The target is a plasmid replication, integration and excision activator from Microbacteriaceae, possibly just one domain of the protein. Its site combines β-strands with loops, offering aromatic and aliphatic side chains, charged groups and exposed backbone.

Target sequence: MPVKKTGLPVISETYFGGPAYAVGEVEQLMEFENGQAVKQQHDPRTNKPMWTVRVFDADPEAPKGQGEVTVKIVSATHPTLPPELPGLPFRPVIFDDLVVVPYVKEGAGRPRVAYSLRAGGIRPAIVKKAGDS

Starting binder, a helical miniprotein of 71 residues: NEEEQILIFRFVAYLGLDFGDPETLAKYIKRAAKYLKKKGISFKTKDDVKEYIDALSKEEKESLKEAIANQ

Co-folded model of the target and the binder:
């Protein structure tokens, strides 16, 4: 079963088992030289700036050691996050045009498969009230 | 604090509660926090959460899930 090098498109709600829960702020995806951030990365296909956001994966079936991942966002403007839930540090979001890119991660031990997430947008997850008629 | 809230979220998720939407999640986190406080349990790492959940029997997990979901 071939895995595309450009990644596999997925539906955000399917991949995360519902909304993704962002933690913290959207940050610029920086290039580093000598341990210092020098400039924001741009997507080579679109030449749009790239951003990152940390999200908590609430799927109980998530792989060991997972449950918080970084999503790269390709956007001409700084993506906006919804407010945190009352009294909690979680911002419920849905990613647009989400793509999962597998890659081989080098390390001191054996090589392993890791996953990079890239999106073309981010929006608030819709909250539905019961009994709304 | 924020770190504790994240670990309680992991507890709710590892327990296998189906919260579907953010409001239900918030309720489950509050109820789980109350349960853990009553038991005198304070997690320091995500591994502590996993160890606690893994030590529960199947029957204990289901009873706890139902108690949190139906408060």
């Amino acid at each position: 079963m071939p895995v595309k090098k450009t990644g596999l498109p997925v539906i955000s709600e399917t991949y995360f088992g519902g909304p993704a829960y962002a933690v913290g702020e959207v940050e610029q995806l920086m290039e580093f030289e000598n341990g210092q951030a020098v400039k924001q990365q741009h997507d080579p296909r679109t030449n749009k700036p790239m951003w990152t956001v940390r999200v908590f994966d609430a799927d109980p079936e998530a792989p060991k050691g997972q449950g918080e991942v970084t999503v790269k966002i390709v956007s001409a403007t700084h993506p906006t996050l919804p407010p945190e839930l009352p009294g909690l540090p979680f911002r419920p979001v849905i990613f647009d045009d989400l793509v999962v890119v597998p890659y081989v991660k080098e390390g001191a031990g054996r090589p392993r498969v890791a996953y990079s997430l890239r999106a073309g947008g981010i929006r608030p997850a819709i909250v539905k009230k019961a009994g709304d008629s | 604090n924020e770190e504790e809230q994240i670990l309680i979220f992991r507890f709710v998720a590892y327990l296998g509660l189906d919260f579907g939407d953010p409001e239900t999640l918030a309720k489950y986190i509050k109820r789980a926090a109350k349960y853990l406080k009553k038991k005198g349990i304070s997690f320091k790492t995500k591994d502590d959460v996993k160890e606690y959940i893994d030590a529960l029997s199947k029957e204990e997990k289901e009873s706890l899930k139902e108690a949190i979901a139906n408060q």

At the start, the binder's first helix lies across target Phe56, Ala58 and Leu88 through Phe90, while its second covers target Tyr21 and Leu85. Mutations always refer to the binder, and each variant is compared with the working design, the best so far. All structures here are models, so every effect on binding is a prediction rather than a measurement.

## Variant 1: K50F

The way I see it, K50F is a large predicted gain for binding. Binder Lys50, in helix 3, has no stable partner, whereas Phe50 rests against target Lys64, and binder Asp54 now forms a salt bridge with that lysine. Plausibly, the ring suits the lysine's hydrocarbon stem while removing a competing positive charge. This becomes the working design.

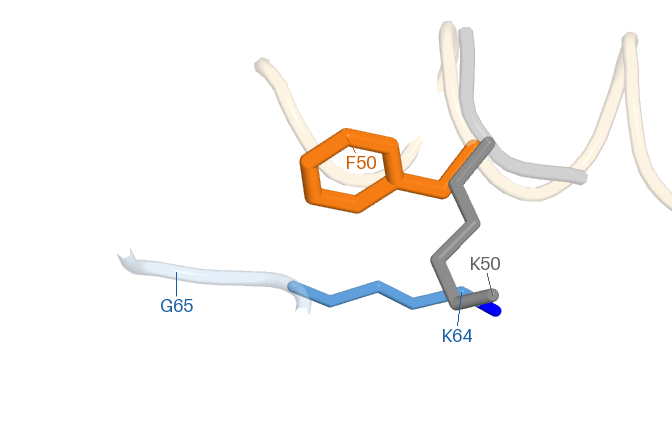
K50F near target Lys64 and Gly65, with the old side chain gray, the new one orange and target residues blue. The close-ups each come from a single predicted structure, whose polar contacts are dashed; some don't hold up in repeat predictions, and the text doesn't count them.

## Variant 2: F19L

Under F19L, predicted affinity hardly moves. This loop position keeps touching target Ala58 and gains a backbone hydrogen bond to target Tyr21. However, binder Phe9 and Ala13 lose Ala58, and binder Lys30 loses its hydrogen bond to the target's Pro86 backbone. These changes may cancel, and Phe19 stays.

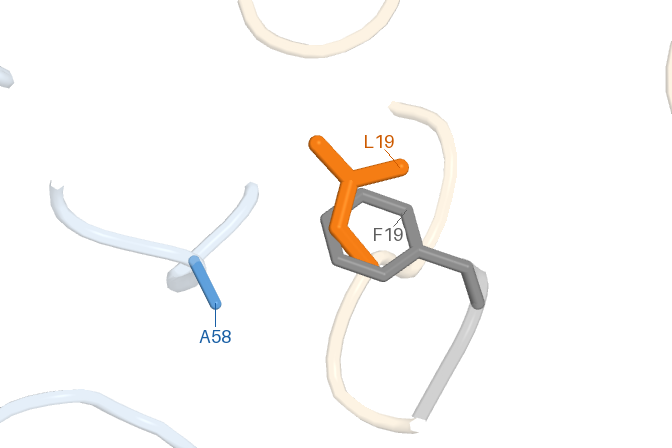
F19L beside target Ala58, with the old binder laid onto the new pose.

## Variant 3: A13R

The binder is changed by A13R, and what follows for modeled binding is no net effect. In helix 1, alanine's contact with target Ala58 gives way to arginine's hydrogen bonds to the backbone of target Asp57 and Gln66. The exchange appears to be even, and the working design stands.

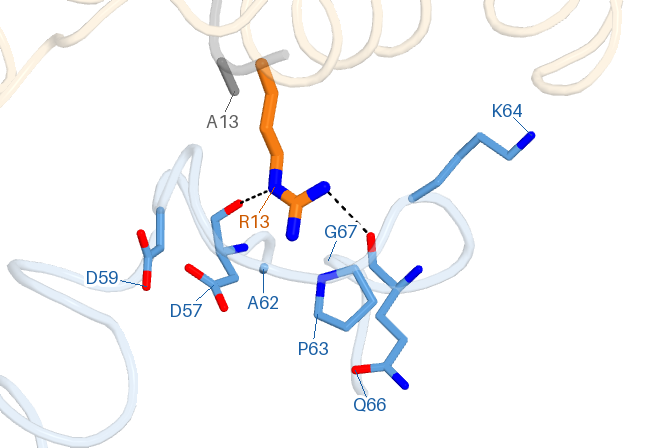
A13R near target Asp57, Asp59 and Gln66.

## Variant 4: G16D, P22E, A26E

To my eye, G16D, P22E and A26E together are a large predicted loss, and the model cannot place the binder reliably. Binder Pro22 normally nestles among target Pro19, Tyr21, Leu85 and Pro92, while Gly16 skims target Pro60 and Ala26 skims Leu85 and Leu88. Carboxylates probably suit these nonpolar surroundings poorly, though we cannot single one out.

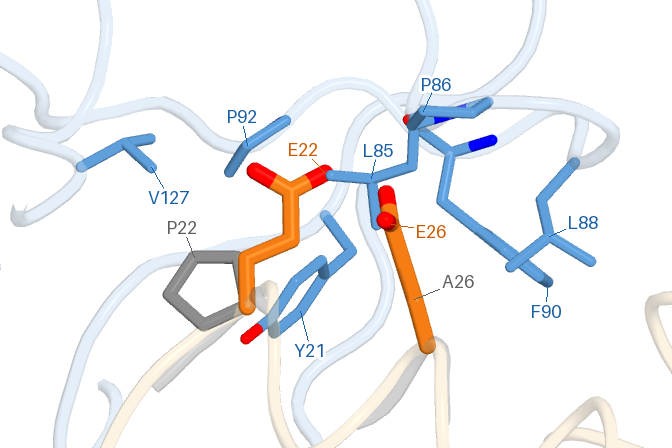
P22E and A26E laid onto the earlier pose, near target Tyr21, Leu85 and Pro92.

## Variant 5: I6L, R10N, D54P

Under I6L, R10N and D54P, predicted affinity falls sharply, leaving no trustworthy pose. In the working design, Ile6 touches target Phe56 and Phe90, Arg10 pairs with target Glu68, and Asp54 pairs with target Lys64. Neither asparagine nor proline can form a salt bridge, and proline may also distort helix 3.

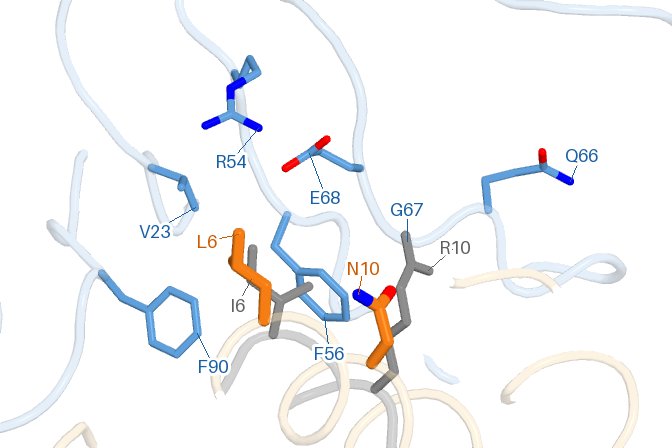
I6L and R10N near target Phe56, Glu68 and Phe90.

## Variant 6: E2R

The binder receives E2R, with no net effect on predicted binding. Like glutamate, arginine lies against target Val23 and Pro89, presumably through its stem, but it brings a like charge close to target Arg54. The reversal seems tolerated without helping, so Glu2 stays.

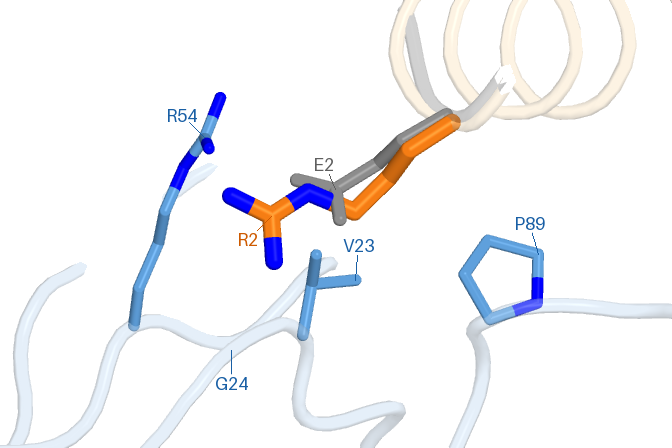
E2R near target Val23, Arg54 and Pro89.

## Variant 7: E2K, I6L, F19L

I read E2K, I6L and F19L together as a predicted loss. Binder Lys2 keeps target Pro89 but loses Val23, and Leu6 keeps target Phe90 but loses Phe56. Leu19 makes its backbone bond to target Tyr21 but leaves Ala58, and binder Lys30 releases target Pro86. Since F19L alone is neutral, thinner packing along helix 1 is a reasonable suspect.

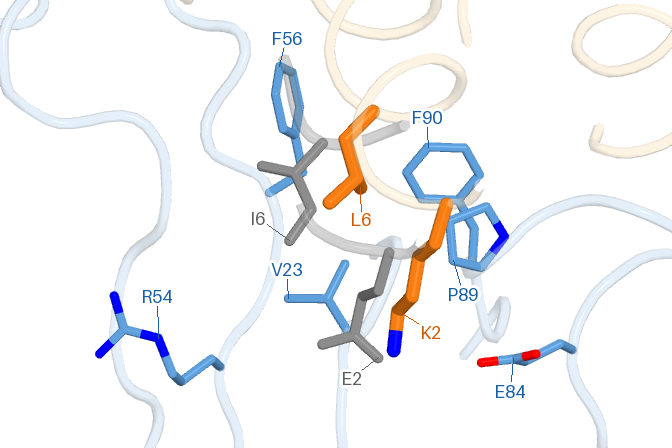
I6L and E2K near target Val23, Phe56, Pro89 and Phe90.

## Variant 8: Q5F, A26Y, F50M

With Q5F, A26Y and F50M, expected affinity drops steeply, and the binder's placement becomes uncertain. Gln5's side chain can no longer hydrogen-bond to the target's Gly87 backbone, and the ring beside target Lys64 is gone. Tyr26 may also crowd target Leu85 and Leu88. Their separate effects are unknown.

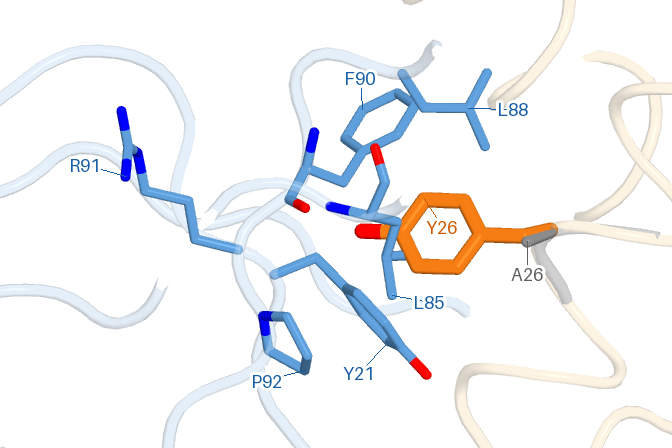
A26Y laid onto the earlier pose, near target Leu85, Leu88 and Phe90.

## Variant 9: F19L, A26I, E62Q

The binder is changed by F19L, A26I and E62Q, and what follows is a predicted enhancement. Where Ala26 only grazes the target, Ile26 fits against its Leu85, Pro86 and Leu88. Leu19 again bonds to target Tyr21, and binder position 62 stays off the interface. Contacts with target Val23, Ala58 and Pro86 are lost from binder Glu2, Ala13 and Lys30, respectively. Better hydrophobic filling by Ile26 is the likeliest explanation, though it is not tested alone. All three mutations enter the working design.

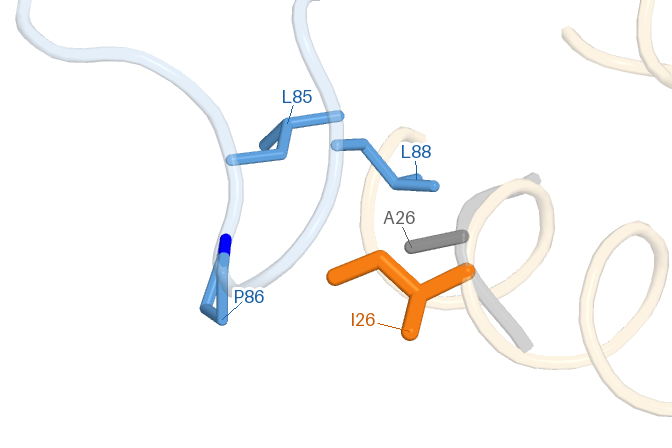
A26I against target Leu85, Pro86 and Leu88.

## Variant 10: F50H

As I see it, F50H is a predicted loss for binding. Histidine does not maintain phenylalanine's contact with target Lys64, and the salt bridge from binder Arg10 to target Glu68 also disappears. A smaller, more polar ring seems a poorer partner for the lysine's stem. Phe50 stays.

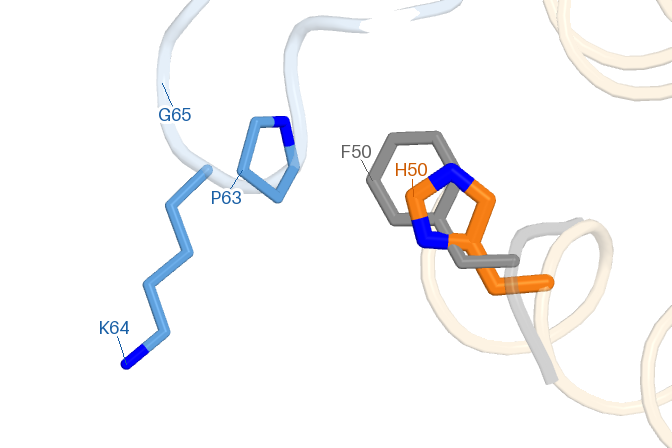
F50H near target Pro63, Lys64 and Gly65.

## Variant 11: E2L, F9V, G20Y

Under E2L, F9V and G20Y, predicted affinity moves far downward, and no dependable pose emerges. Binder Glu2 normally touches target Pro89, and Phe9 spans target Tyr21, Phe56 and Phe90, a reach valine probably lacks. Binder Gly20 sits close to the target's Gly17–Tyr21 stretch, where tyrosine may not fit.

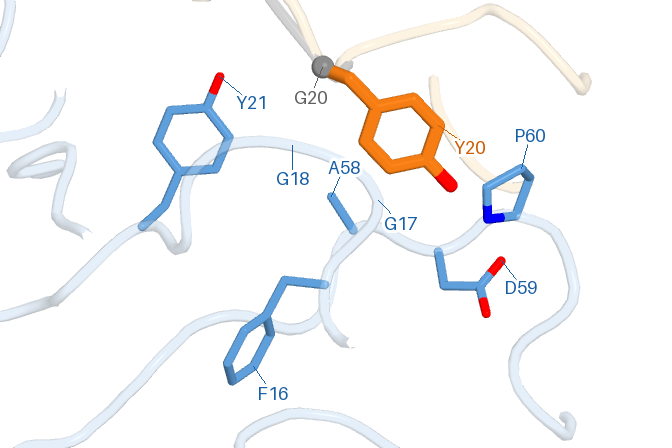
G20Y near target Gly17, Gly18 and Tyr21.

## Variant 12: F9Q, Y14F, I26F

The binder takes on F9Q, Y14F and I26F, and predicted binding is severely impaired, with the pose unresolved. Gln9 puts a polar group where a ring met the target's aromatic cluster. Position 14, beside target Lys64, loses its hydroxyl, and Phe26 may be too bulky for the target leucines. Any of these could contribute.

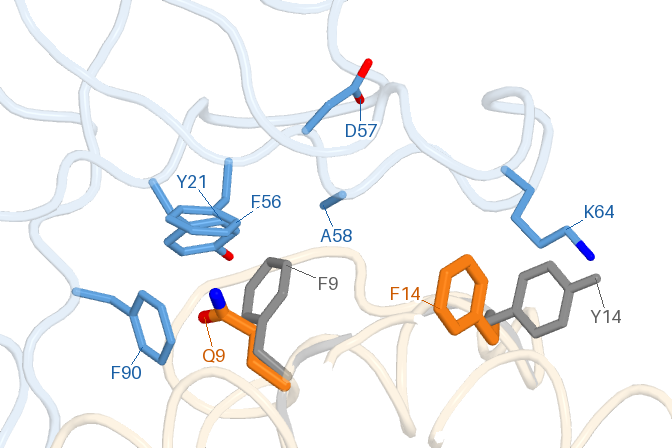
F9Q and Y14F laid onto the earlier pose, near target Tyr21, Phe56, Lys64 and Phe90.

## Variant 13: L25Y

In my reading, L25Y is a large predicted loss. Binder Leu25, in helix 2, lies against target Tyr21, and with tyrosine the model finds no convincing arrangement. Here one mutation is responsible, which suggests a tight space with little room for a larger, hydroxyl-bearing ring.

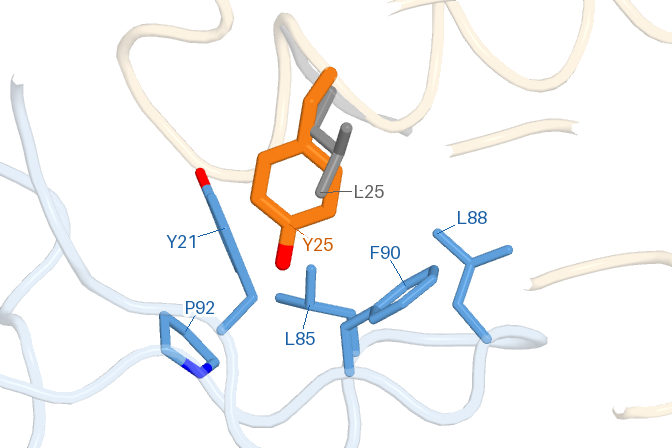
L25Y laid onto the earlier pose, near target Tyr21, Leu88 and Phe90.

## Variant 14: I6T, A13G, L25M

Under I6T, A13G and L25M, computed affinity falls a long way, and the binder shifts position. Thr6 leaves target Phe56 and Phe90 for the region from Val10 to Tyr15, while Met25 leaves target Tyr21 for Leu8 and Pro102. Gly13 holds nothing, and binder Gln5, Tyr14 and Leu19 each lose contacts. The original hydrophobic anchors probably help set the pose.

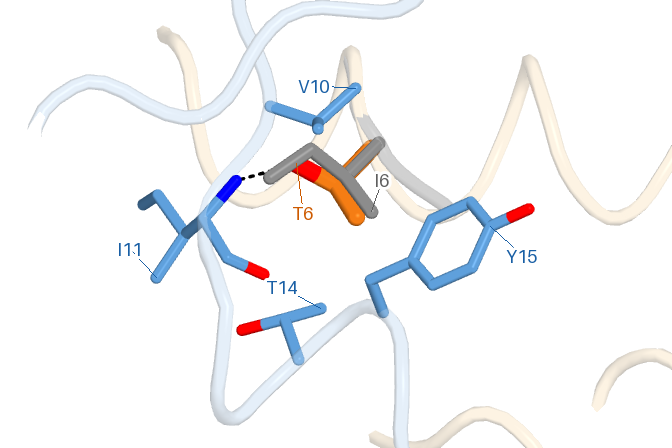
I6T near target Val10, Ile11, Thr14 and Tyr15, with the old binder laid onto the new pose.

## Variant 15: E23A

The binder is changed by E23A, leaving predicted binding about the same. Glu23 has no lasting partner, and alanine only brushes target Lys128 through Ala130, although binder Pro22 gains target Val127. The position appears peripheral, and the mutation is not kept.

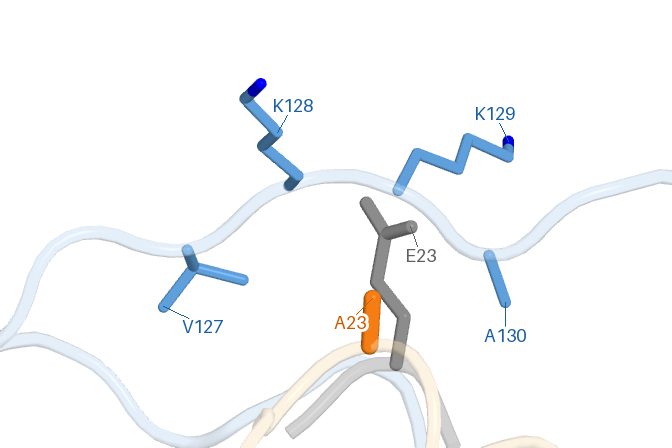
E23A near target Val127 through Ala130.

## Variant 16: A13R

The way I see it, A13R on the present working design is a predicted gain. Ala13 now merely grazes target Pro60, whereas arginine hydrogen-bonds to the target's Asp57 backbone. Binder Glu2 and Pro22 also pick up target Val23 and Val127, respectively. Why does this differ from variant 3? Perhaps alanine, having already lost target Ala58, now costs less to replace. Arg13 is carried forward.

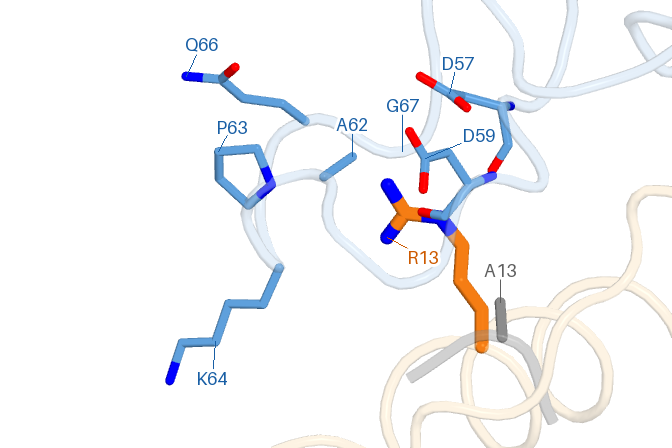
A13R beside the target loop bearing Asp57, Asp59 and Gln66.

## Variant 17: E4K, Q5Y, D21K

Under E4K, Q5Y and D21K, predicted affinity moves upward. Tyr5 gives up glutamine's hydrogen bond to target Gly87 but extends its packing from target Leu88 and Pro89 to Phe90. Lys4 has no stable contact, and Lys21 only skims target Tyr21. Elsewhere, binder Glu3 pairs with target Arg54, Lys30 regains target Pro86, and Ile6 trades target Phe90 for Val23. The broader ring plausibly helps, but credit belongs to the set, and all three are kept.

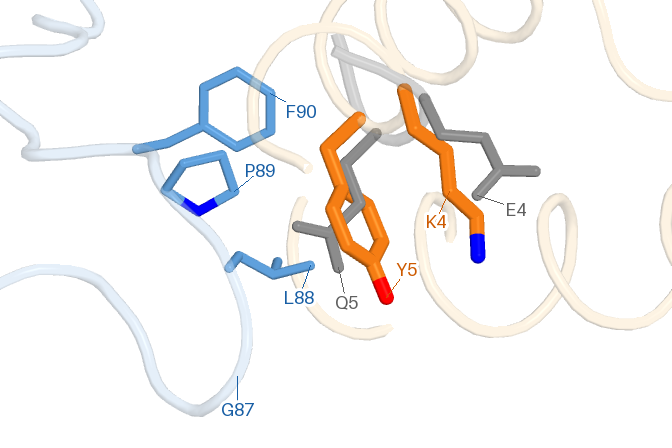
Q5Y and E4K, with target Gly87, Leu88, Pro89 and Phe90.

## Variant 18: A55S

The binder is changed by A55S, and what follows for predicted binding is no net effect. Neither side chain at this helix 3 position engages the target, so the added hydroxyl has no evident partner there. Ala55 stays.

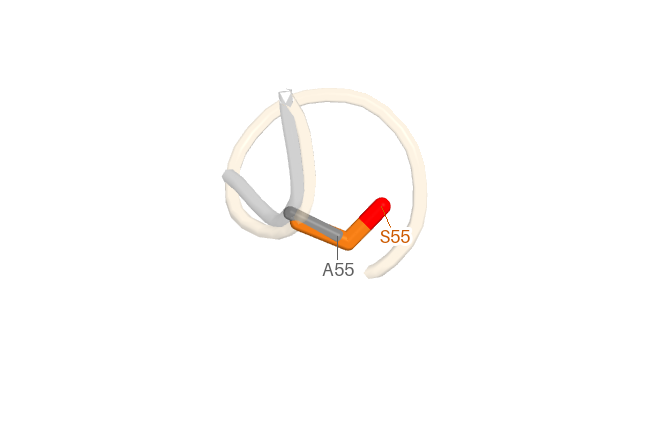
A55S, with no target residue close enough to be drawn.

## What the target wants

The best design is variant 17, carrying E4K, Q5Y, A13R, F19L, D21K, A26I, K50F and E62Q. It is predicted to bind far better than the start, with a confidently modeled interface.

Final sequence: NEEKYILIFRFVRYLGLDLGKPETLIKYIKRAAKYLKKKGISFKTKDDVFEYIDALSKEEKQSLKEAIANQ

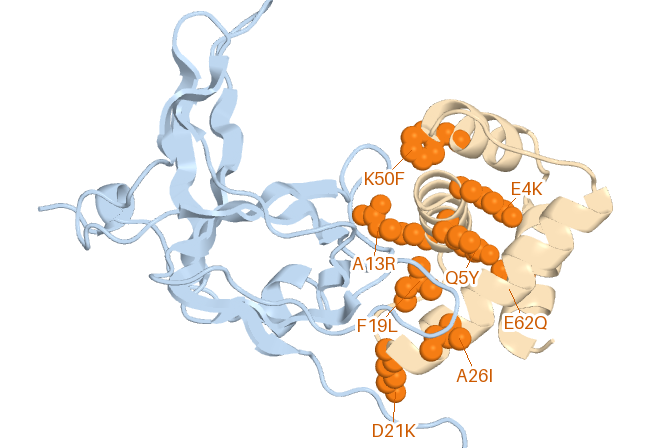
The final complex, with the target pale blue, the binder pale orange and side chains that differ from the start as orange spheres.

The predictions favor a closely fitted hydrophobic center. Binder Phe9 supplies a ring for target Tyr21, Phe56 and Phe90, flanked by Ile6 and an aromatic Tyr5. In helix 2, compact nonpolar Pro22, Leu25 and Ile26 cover target Tyr21 and the Leu85–Leu88 loop.

Around that center, they favor Phe50 and an acidic Asp54 beside target Lys64, Arg10 opposite target Glu68, and Glu2 and Glu3 facing target Arg54. In the final design, Arg13 reaches the backbone of target Asp57, Asp59 and Gln66, though its benefit depends on the surrounding sequence.

They disfavor tyrosine at binder position 25 and lysine or histidine at 50. With less certainty, because these mutations come in groups, they also argue against small or polar residues at 6 and 9, acids at 22 and 26, aromatic rings at 20 and 26, and proline at 54.